# A nanobody against a Pseudoxanthomonas DUF4189 protein

The surface this nanobody covers on its target, a DUF4189 domain-containing protein from Pseudoxanthomonas, is a largely hydrophobic group of strands bordered by loops. All structures and binding effects here are model predictions, and experiments might disagree.

Target sequence: MKIVGHWDKTWGAIADSPNLIGGVSTGELSKRAAEQRALGACEERGGHSCVVTFTYFNQCVALIDPNILGTSNFAQTADSIETASELGLKYCAEKAGPKASCKVVYSDCTMPKYRE

Starting nanobody: QVQLQESGGGLVQPGGSLRLSCAASGRIGGIYYMSWFRQAPGKEREFVAVAIFGDGSTFYADSVQGRFTVSRDDAKNTVYLQMNSLKPEDTAVYYCAIKNAGFVFFSRVYWGQGTQVTVSA

Numbering is sequential along each chain. Every candidate carries substitutions in the incumbent, the best nanobody so far.

## p.Gly29Gln and p.Phe103Leu

Problem: CDR1 Gly29 grazes target Gly70. CDR3 Phe103 nestles among target Ile14, Thr53, Phe54, Leu63, Asn73, Phe74 and Ala75. Is predicted binding enhanced by this candidate?

Solution: No, diminished, and no reliable pose emerges. Leucine may underfill the pocket, though Gln29 could contribute.

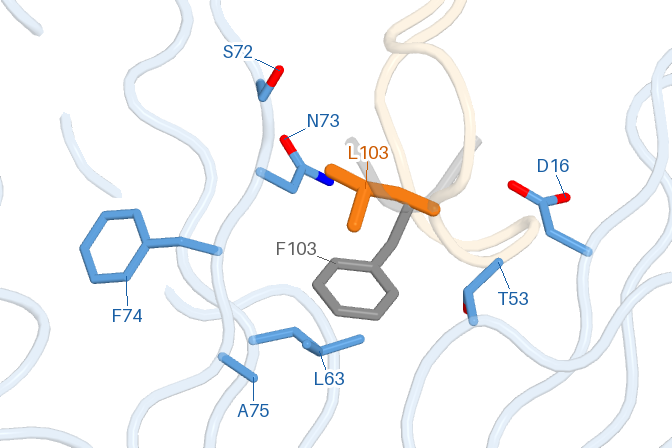
p.Phe103Leu near target Leu63 and Phe74, with the old side chain gray, the new orange and the target blue. Here and below, any dashes link polar atoms that lie close in one sampled model; some don't hold up in repeat predictions, and the text doesn't count them.

## p.Ser107Gly and p.Val109Ile

Problem: In CDR3, Ser107 hydrogen-bonds to target Asn73, while Val109 has no lasting contact. Would you expect these substitutions to loosen the hold?

Solution: No, the modelled hold tightens, making this the incumbent. Gly107 skims target Asp65, Asn73 and Val105, and Ile109 brushes target Leu20. Such faint contacts explain little; glycine may ease the loop's fit.

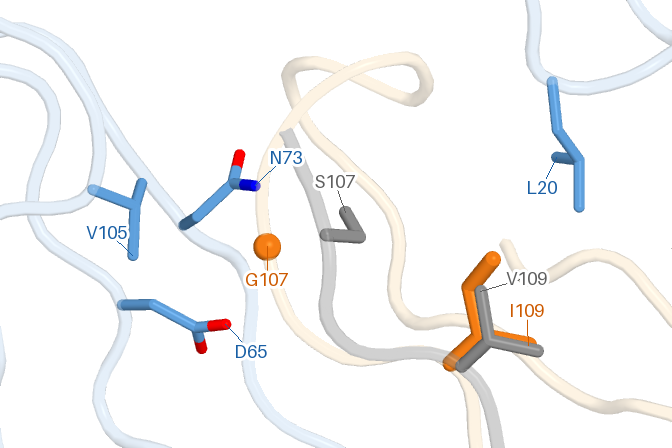
p.Ser107Gly and p.Val109Ile with target Leu20 and Asn73.

## p.Tyr33Lys and p.Val50Ile

Problem: CDR1 Tyr33 grazes target Pro18, on which CDR2 Val50 rests. Does this pair tend to improve or spoil predicted binding?

Solution: It spoils it badly, leaving no dependable pose. Charge or extra bulk may suit this nonpolar spot poorly.

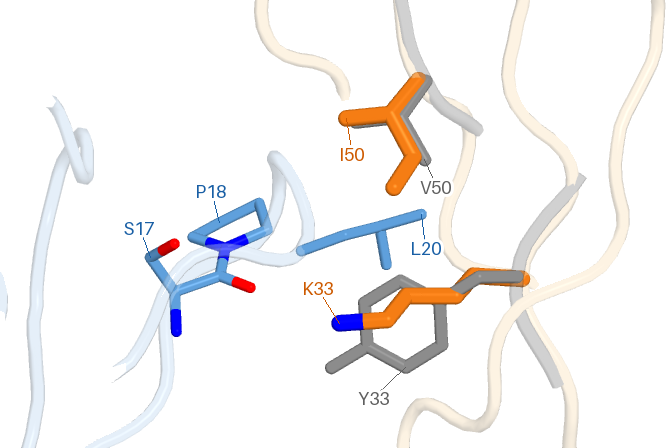
p.Tyr33Lys and p.Val50Ile, overlaid on the incumbent's pose near target Pro18.

## p.Phe59Tyr and p.Phe106Tyr

Problem: CDR2 Phe59 touches target Pro18. CDR3 Phe106 lies against target Val24, Leu63 and Tyr106. Do two added hydroxyls enhance predicted binding?

Solution: No, it is probably diminished. The binder's Tyr59 adds target Ser49 and its Tyr106 adds target Val105, but Phe103 loses target Thr53. A hydroxyl may disturb the neighbouring ring's seating.

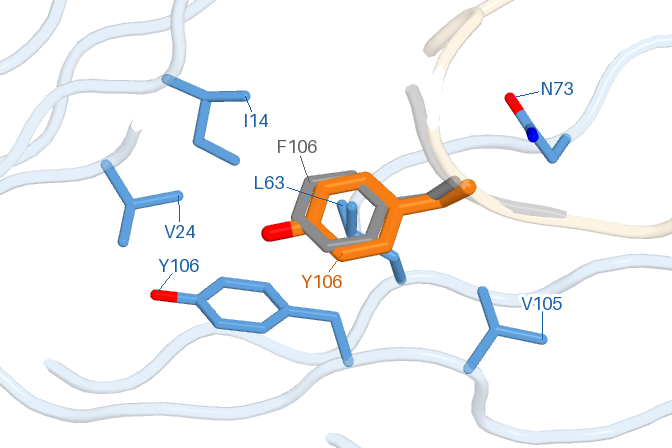
p.Phe106Tyr beside target Val24, Leu63 and Tyr106.

## p.Phe103Ile and p.Arg108Lys

Problem: Binder Phe103 fills its pocket, and the backbone of CDR3 Arg108 bonds to target Asp65. Would you expect a looser hold?

Solution: Yes, the modelled hold loosens greatly. Ile103 keeps a backbone bond to target Asn73 but packs against only Ile14 and Leu63, and Lys108 merely grazes target Asp65 and Asn67. Lost aromatic packing is a likely contributor.

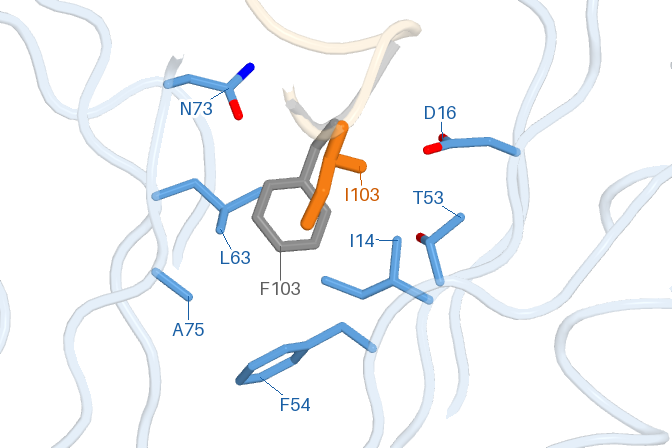
p.Phe103Ile among target Ile14, Phe54 and Leu63.

## p.Asn100Tyr and p.Phe105Ser

Problem: CDR3 Asn100 hydrogen-bonds to the backbone of target Ile68, Gly70 and Thr71. CDR3 Phe105 leans on target Ile21, Gly22 and Arg45, its backbone bonding to Asp16. Is predicted binding improved or spoiled?

Solution: Severely spoiled. Ser105 adds hydrogen bonds to target Asp16 and Ile21, but Tyr100 retains only the bond to Gly70. Losing the asparagine's network may outweigh those gains.

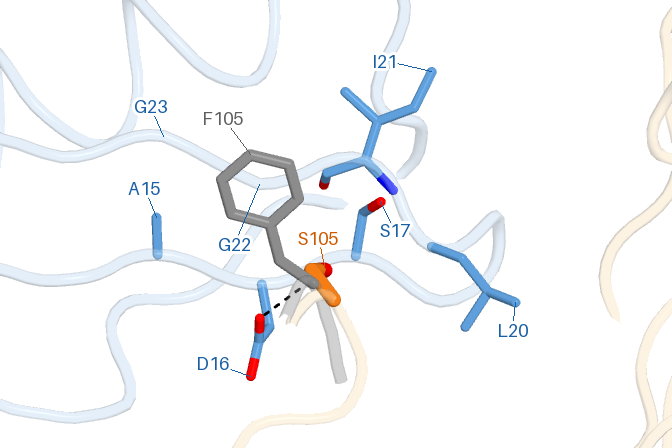
p.Phe105Ser beside target Asp16 and Ile21.

## p.Phe103Glu and p.Gly107Ser

Problem: Binder Phe103 occupies the hydrophobic pocket, and Gly107 skims target Asn73. Does this candidate enhance predicted binding?

Solution: No, it falls sharply, with no trustworthy pose. Burying a carboxylate is probably costly, and serine's return may add to the loss.

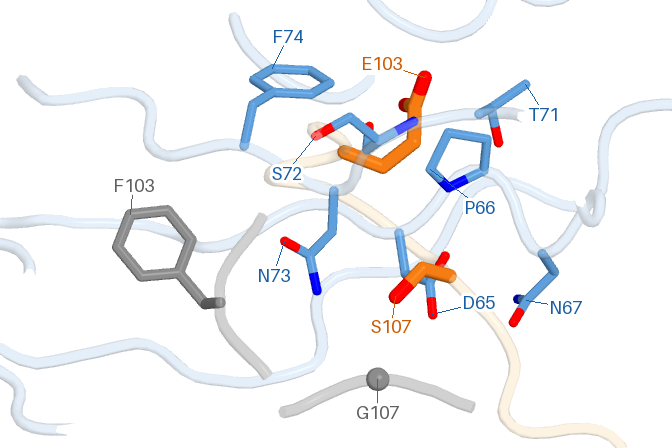
p.Phe103Glu and p.Gly107Ser, overlaid on the incumbent's pose near target Asp65 and Asn73.

## p.Tyr33Ser and p.Phe105Arg

Problem: Binder Tyr33 brushes target Pro18, and Phe105 reaches target Arg45. Would you expect these substitutions to loosen the hold?

Solution: Yes, the predicted hold is far looser and the pose uncertain. Arg105 might crowd the site or repel target Arg45; Ser33's share is unknown.

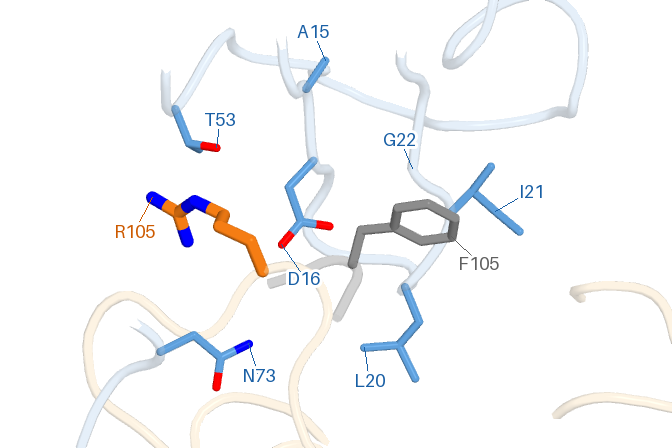
p.Phe105Arg near target Asp16, Ile21 and Gly22.

## p.Asn100Asp and p.Ala101Tyr

Problem: Binder Asn100 grips the target loop around Gly70, and CDR3 Ala101 pairs backbones with target Asn73. Does this pair help or harm predicted binding?

Solution: It harms it greatly, and no pose is convincing. Aspartate lacks asparagine's hydrogen-bond donor, and tyrosine may obstruct the backbone pairing.

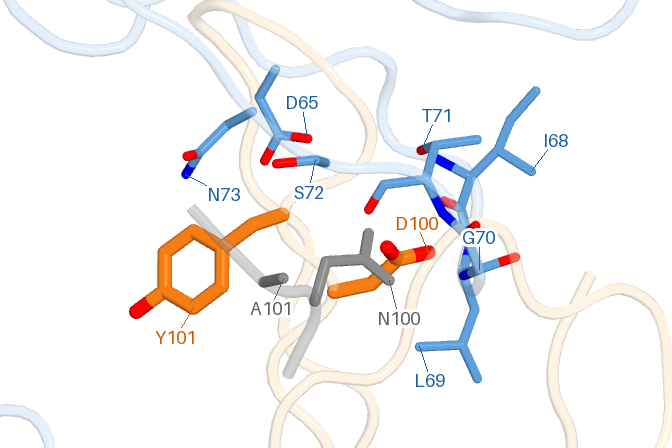
p.Asn100Asp and p.Ala101Tyr, overlaid on the incumbent's pose near target Gly70 and Asn73.

## p.Gly102Asp and p.Phe106Met

Problem: CDR3 Gly102 lightly touches target Asp16, Ser72 and Asn73, while Phe106 covers target Val24 and Leu63. Is predicted binding enhanced?

Solution: No, greatly diminished, without a reliable pose. Asp102 may repel target Asp16, and methionine lacks a flat packing face.

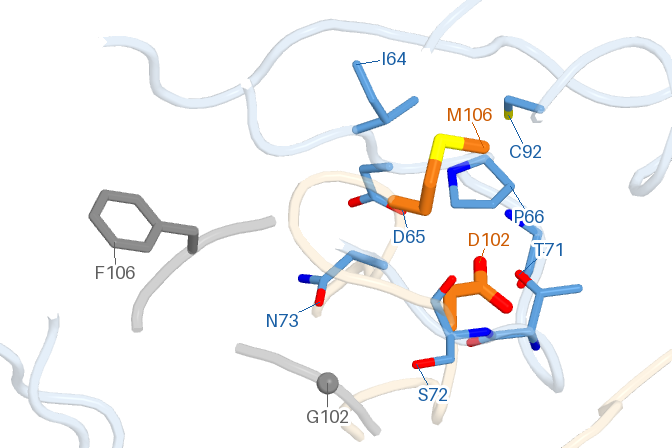
p.Gly102Asp and p.Phe106Met, overlaid on the incumbent's pose near target Asp65 and Ser72.

## p.Gly107Arg and p.Arg108Ser

Problem: Binder Gly107 skims target Asp65, to which Arg108 bonds through its backbone. Would you expect moving the arginine to loosen the hold?

Solution: Yes, the modelled hold loosens drastically and the pose is unresolved. Position 107 may lack room for arginine, though Ser108 could also matter.

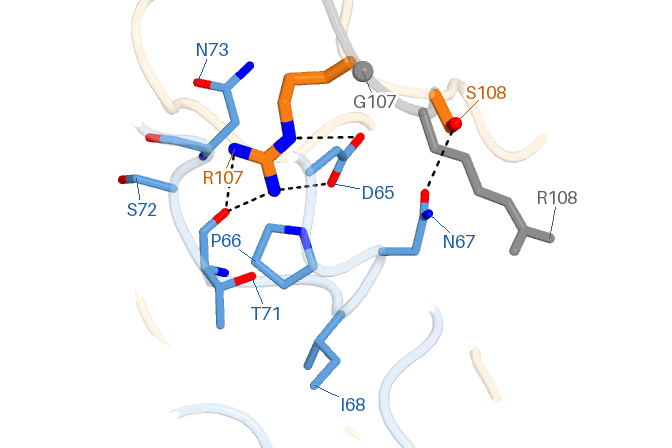
p.Gly107Arg and p.Arg108Ser near target Asp65 and Asn73.

## p.Asn100Ile and p.Phe105Leu

Problem: Binder Asn100 bonds to the target's loop backbone, and Phe105 covers target Ile21 and Gly22. Do aliphatic replacements improve or spoil predicted binding?

Solution: They spoil it badly, giving no credible pose. Isoleucine's side chain cannot hydrogen-bond, a plausible cause, although leucine's effect is not separable.

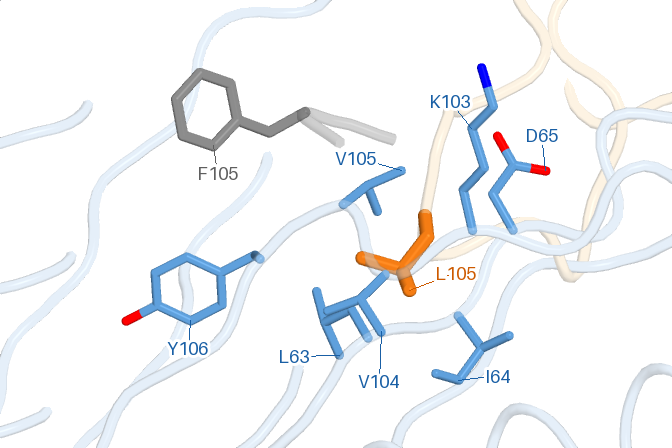
p.Phe105Leu, overlaid on the incumbent's pose near target Leu63 and Tyr106.

## p.Asn100Gln and p.Phe103Val

Problem: Binder Asn100 holds the target loop, and Phe103 sits between target Ile14 and Phe74. Does this candidate enhance predicted binding?

Solution: No, it drops steeply, with no settled pose. Glutamine may place its amide too far out, and valine probably leaves a cavity.

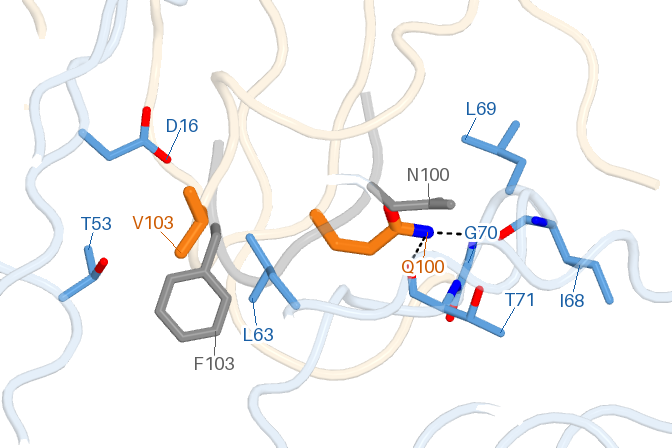
p.Asn100Gln and p.Phe103Val near target Leu63 and Gly70.

## p.Ile31Thr and p.Phe105Gly

Problem: CDR1 Ile31 makes no lasting contact, while Phe105 touches target Ile21, Gly22 and Arg45. Would you expect these substitutions to loosen the hold?

Solution: No, the modelled hold tightens greatly, and this becomes the incumbent. Gly105 keeps the backbone bond to target Asp16. Binder Phe106 gains target Ile14 and Gly22, and Tyr33 gains target Leu20. Removing the ring may let its neighbours settle closer. Thr31 still makes no steady contact, but an indirect role remains possible.

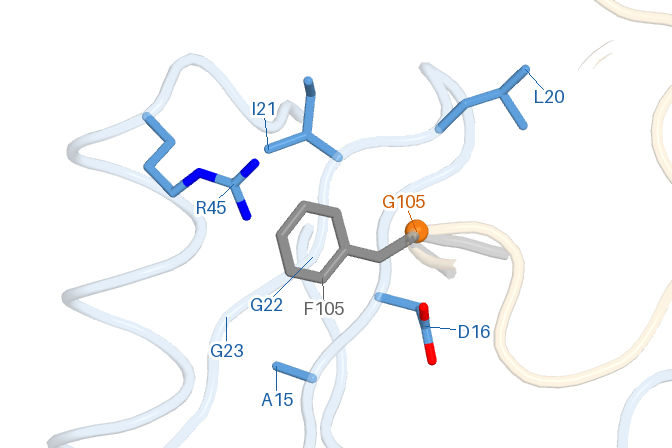
p.Phe105Gly beside target Asp16, Gly22 and Arg45.

## p.Gly107Ser and p.Ile109Val

Problem: Binder Gly107 skims target Asn73, and Ile109 now rests on target Leu20. Does restoring the starting residues improve or spoil predicted binding?

Solution: It spoils it greatly. Ser107 regains its bond to target Asn73 and Val109 still touches Leu20, but Phe106 loses its backbone bond to target Asn73 and Tyr33 leaves target Leu20. Serine may compete with the backbone pairing, though neither substitution is tested alone.

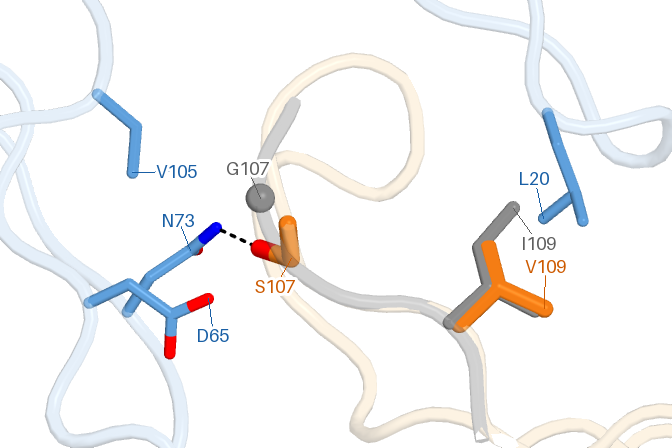
p.Gly107Ser and p.Ile109Val with target Leu20 and Asn73.

## p.Val50Tyr and p.Phe59Arg

Problem: Binder Val50 and Phe59 both lie against target Pro18. Is predicted binding enhanced by this candidate?

Solution: No, strongly diminished. Tyr50 stays on target Pro18, but Arg59 trades it for a hydrogen bond to target Ser49, and Tyr33 loses target Leu20. Snug nonpolar packing seems worth more than the new bond.

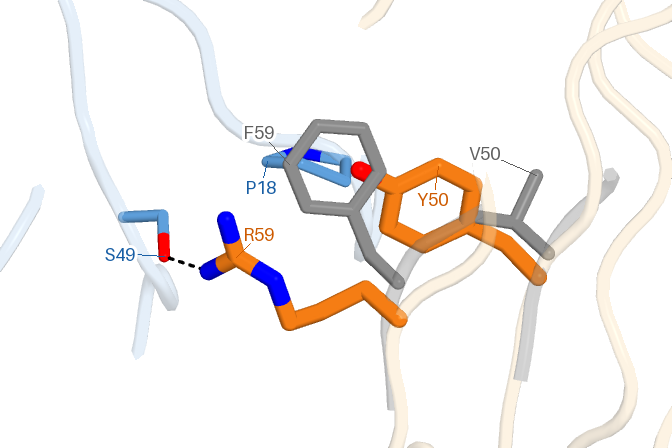
p.Val50Tyr and p.Phe59Arg with target Pro18 and Ser49.

## p.Phe106Leu and p.Tyr110Arg

Problem: Binder Phe106 spans target Ile14, Gly22, Val24, Leu63 and Tyr106. CDR3 Tyr110 covers target Leu69 and bonds to Asn67's backbone. Would you expect a looser hold?

Solution: Yes, far looser in the model. Leu106 loses target Gly22 and the backbone bond to Asn73. Arg110 forms a salt bridge with target Asp65 but leaves Leu69, and binder Arg108 nears the like-charged target Lys103. The new polar contacts apparently cannot offset these changes.

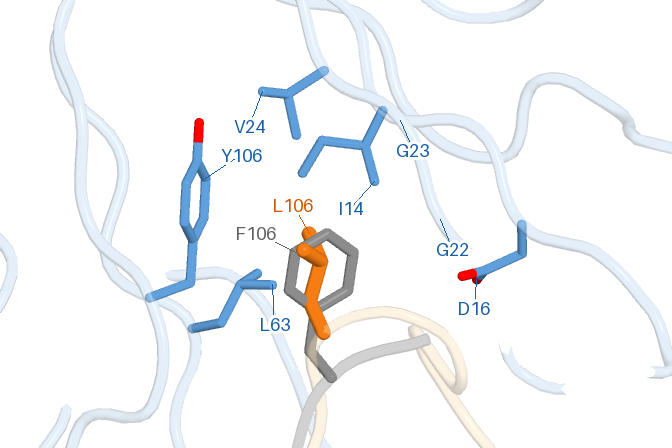
p.Phe106Leu among target Ile14, Gly22 and Val24.

## p.Gly29Phe and p.Gly105Pro

Problem: Binder Gly29 grazes target Gly70, and Gly105's backbone bonds to target Asp16. Does this pair improve or spoil predicted binding?

Solution: It spoils it severely, leaving no dependable pose. Proline stiffens the loop and has no backbone NH, so it may break that bond. Phe29 could also interfere.

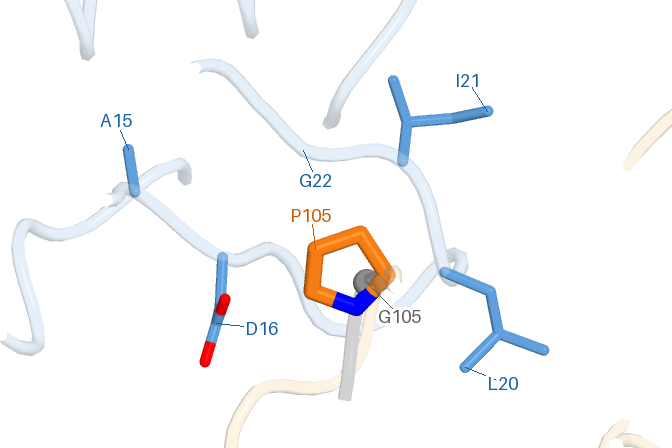
p.Gly105Pro near target Asp16 and Ile21.

## What the predictions favor

The best design carries p.Ile31Thr, p.Phe105Gly, p.Ser107Gly and p.Val109Ile. Its modelled interface is confident, and it is predicted to bind far better than the start.

Final nanobody: QVQLQESGGGLVQPGGSLRLSCAASGRIGGTYYMSWFRQAPGKEREFVAVAIFGDGSTFYADSVQGRFTVSRDDAKNTVYLQMNSLKPEDTAVYYCAIKNAGFVGFGRIYWGQGTQVTVSA

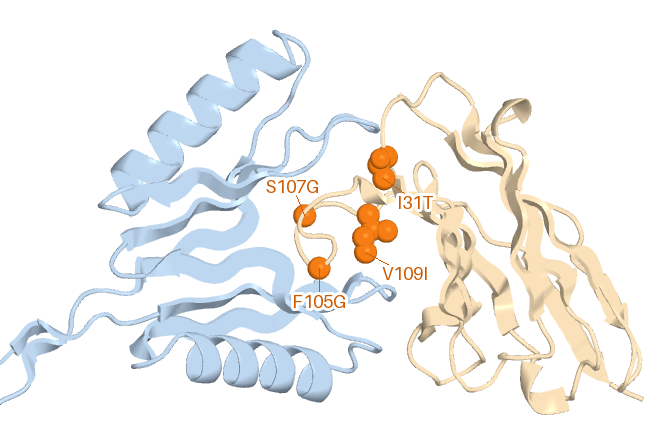
The final complex, with the target pale blue, the binder pale orange and changed side chains as orange spheres.

Because substitutions come in pairs, single-position preferences are inferences. The predictions favor phenylalanine at binder positions 103 and 106, covering the target's hydrophobic patch around Ile14 and Leu63, and asparagine at 100, bonding to the target's loop backbone. Glycines at binder positions 102, 105 and 107 appear to let CDR3's backbone bond closely with target Asp16 and Asn73.

Around this core, the models favor hydrophobic cover: binder Val50 and Phe59 on target Pro18, Tyr33 and Ile109 on target Leu20, and Tyr110 on target Leu69. They argue against shrinking or charging the two central rings, adding bulk at those glycines, and trading packing for an isolated hydrogen bond or salt bridge.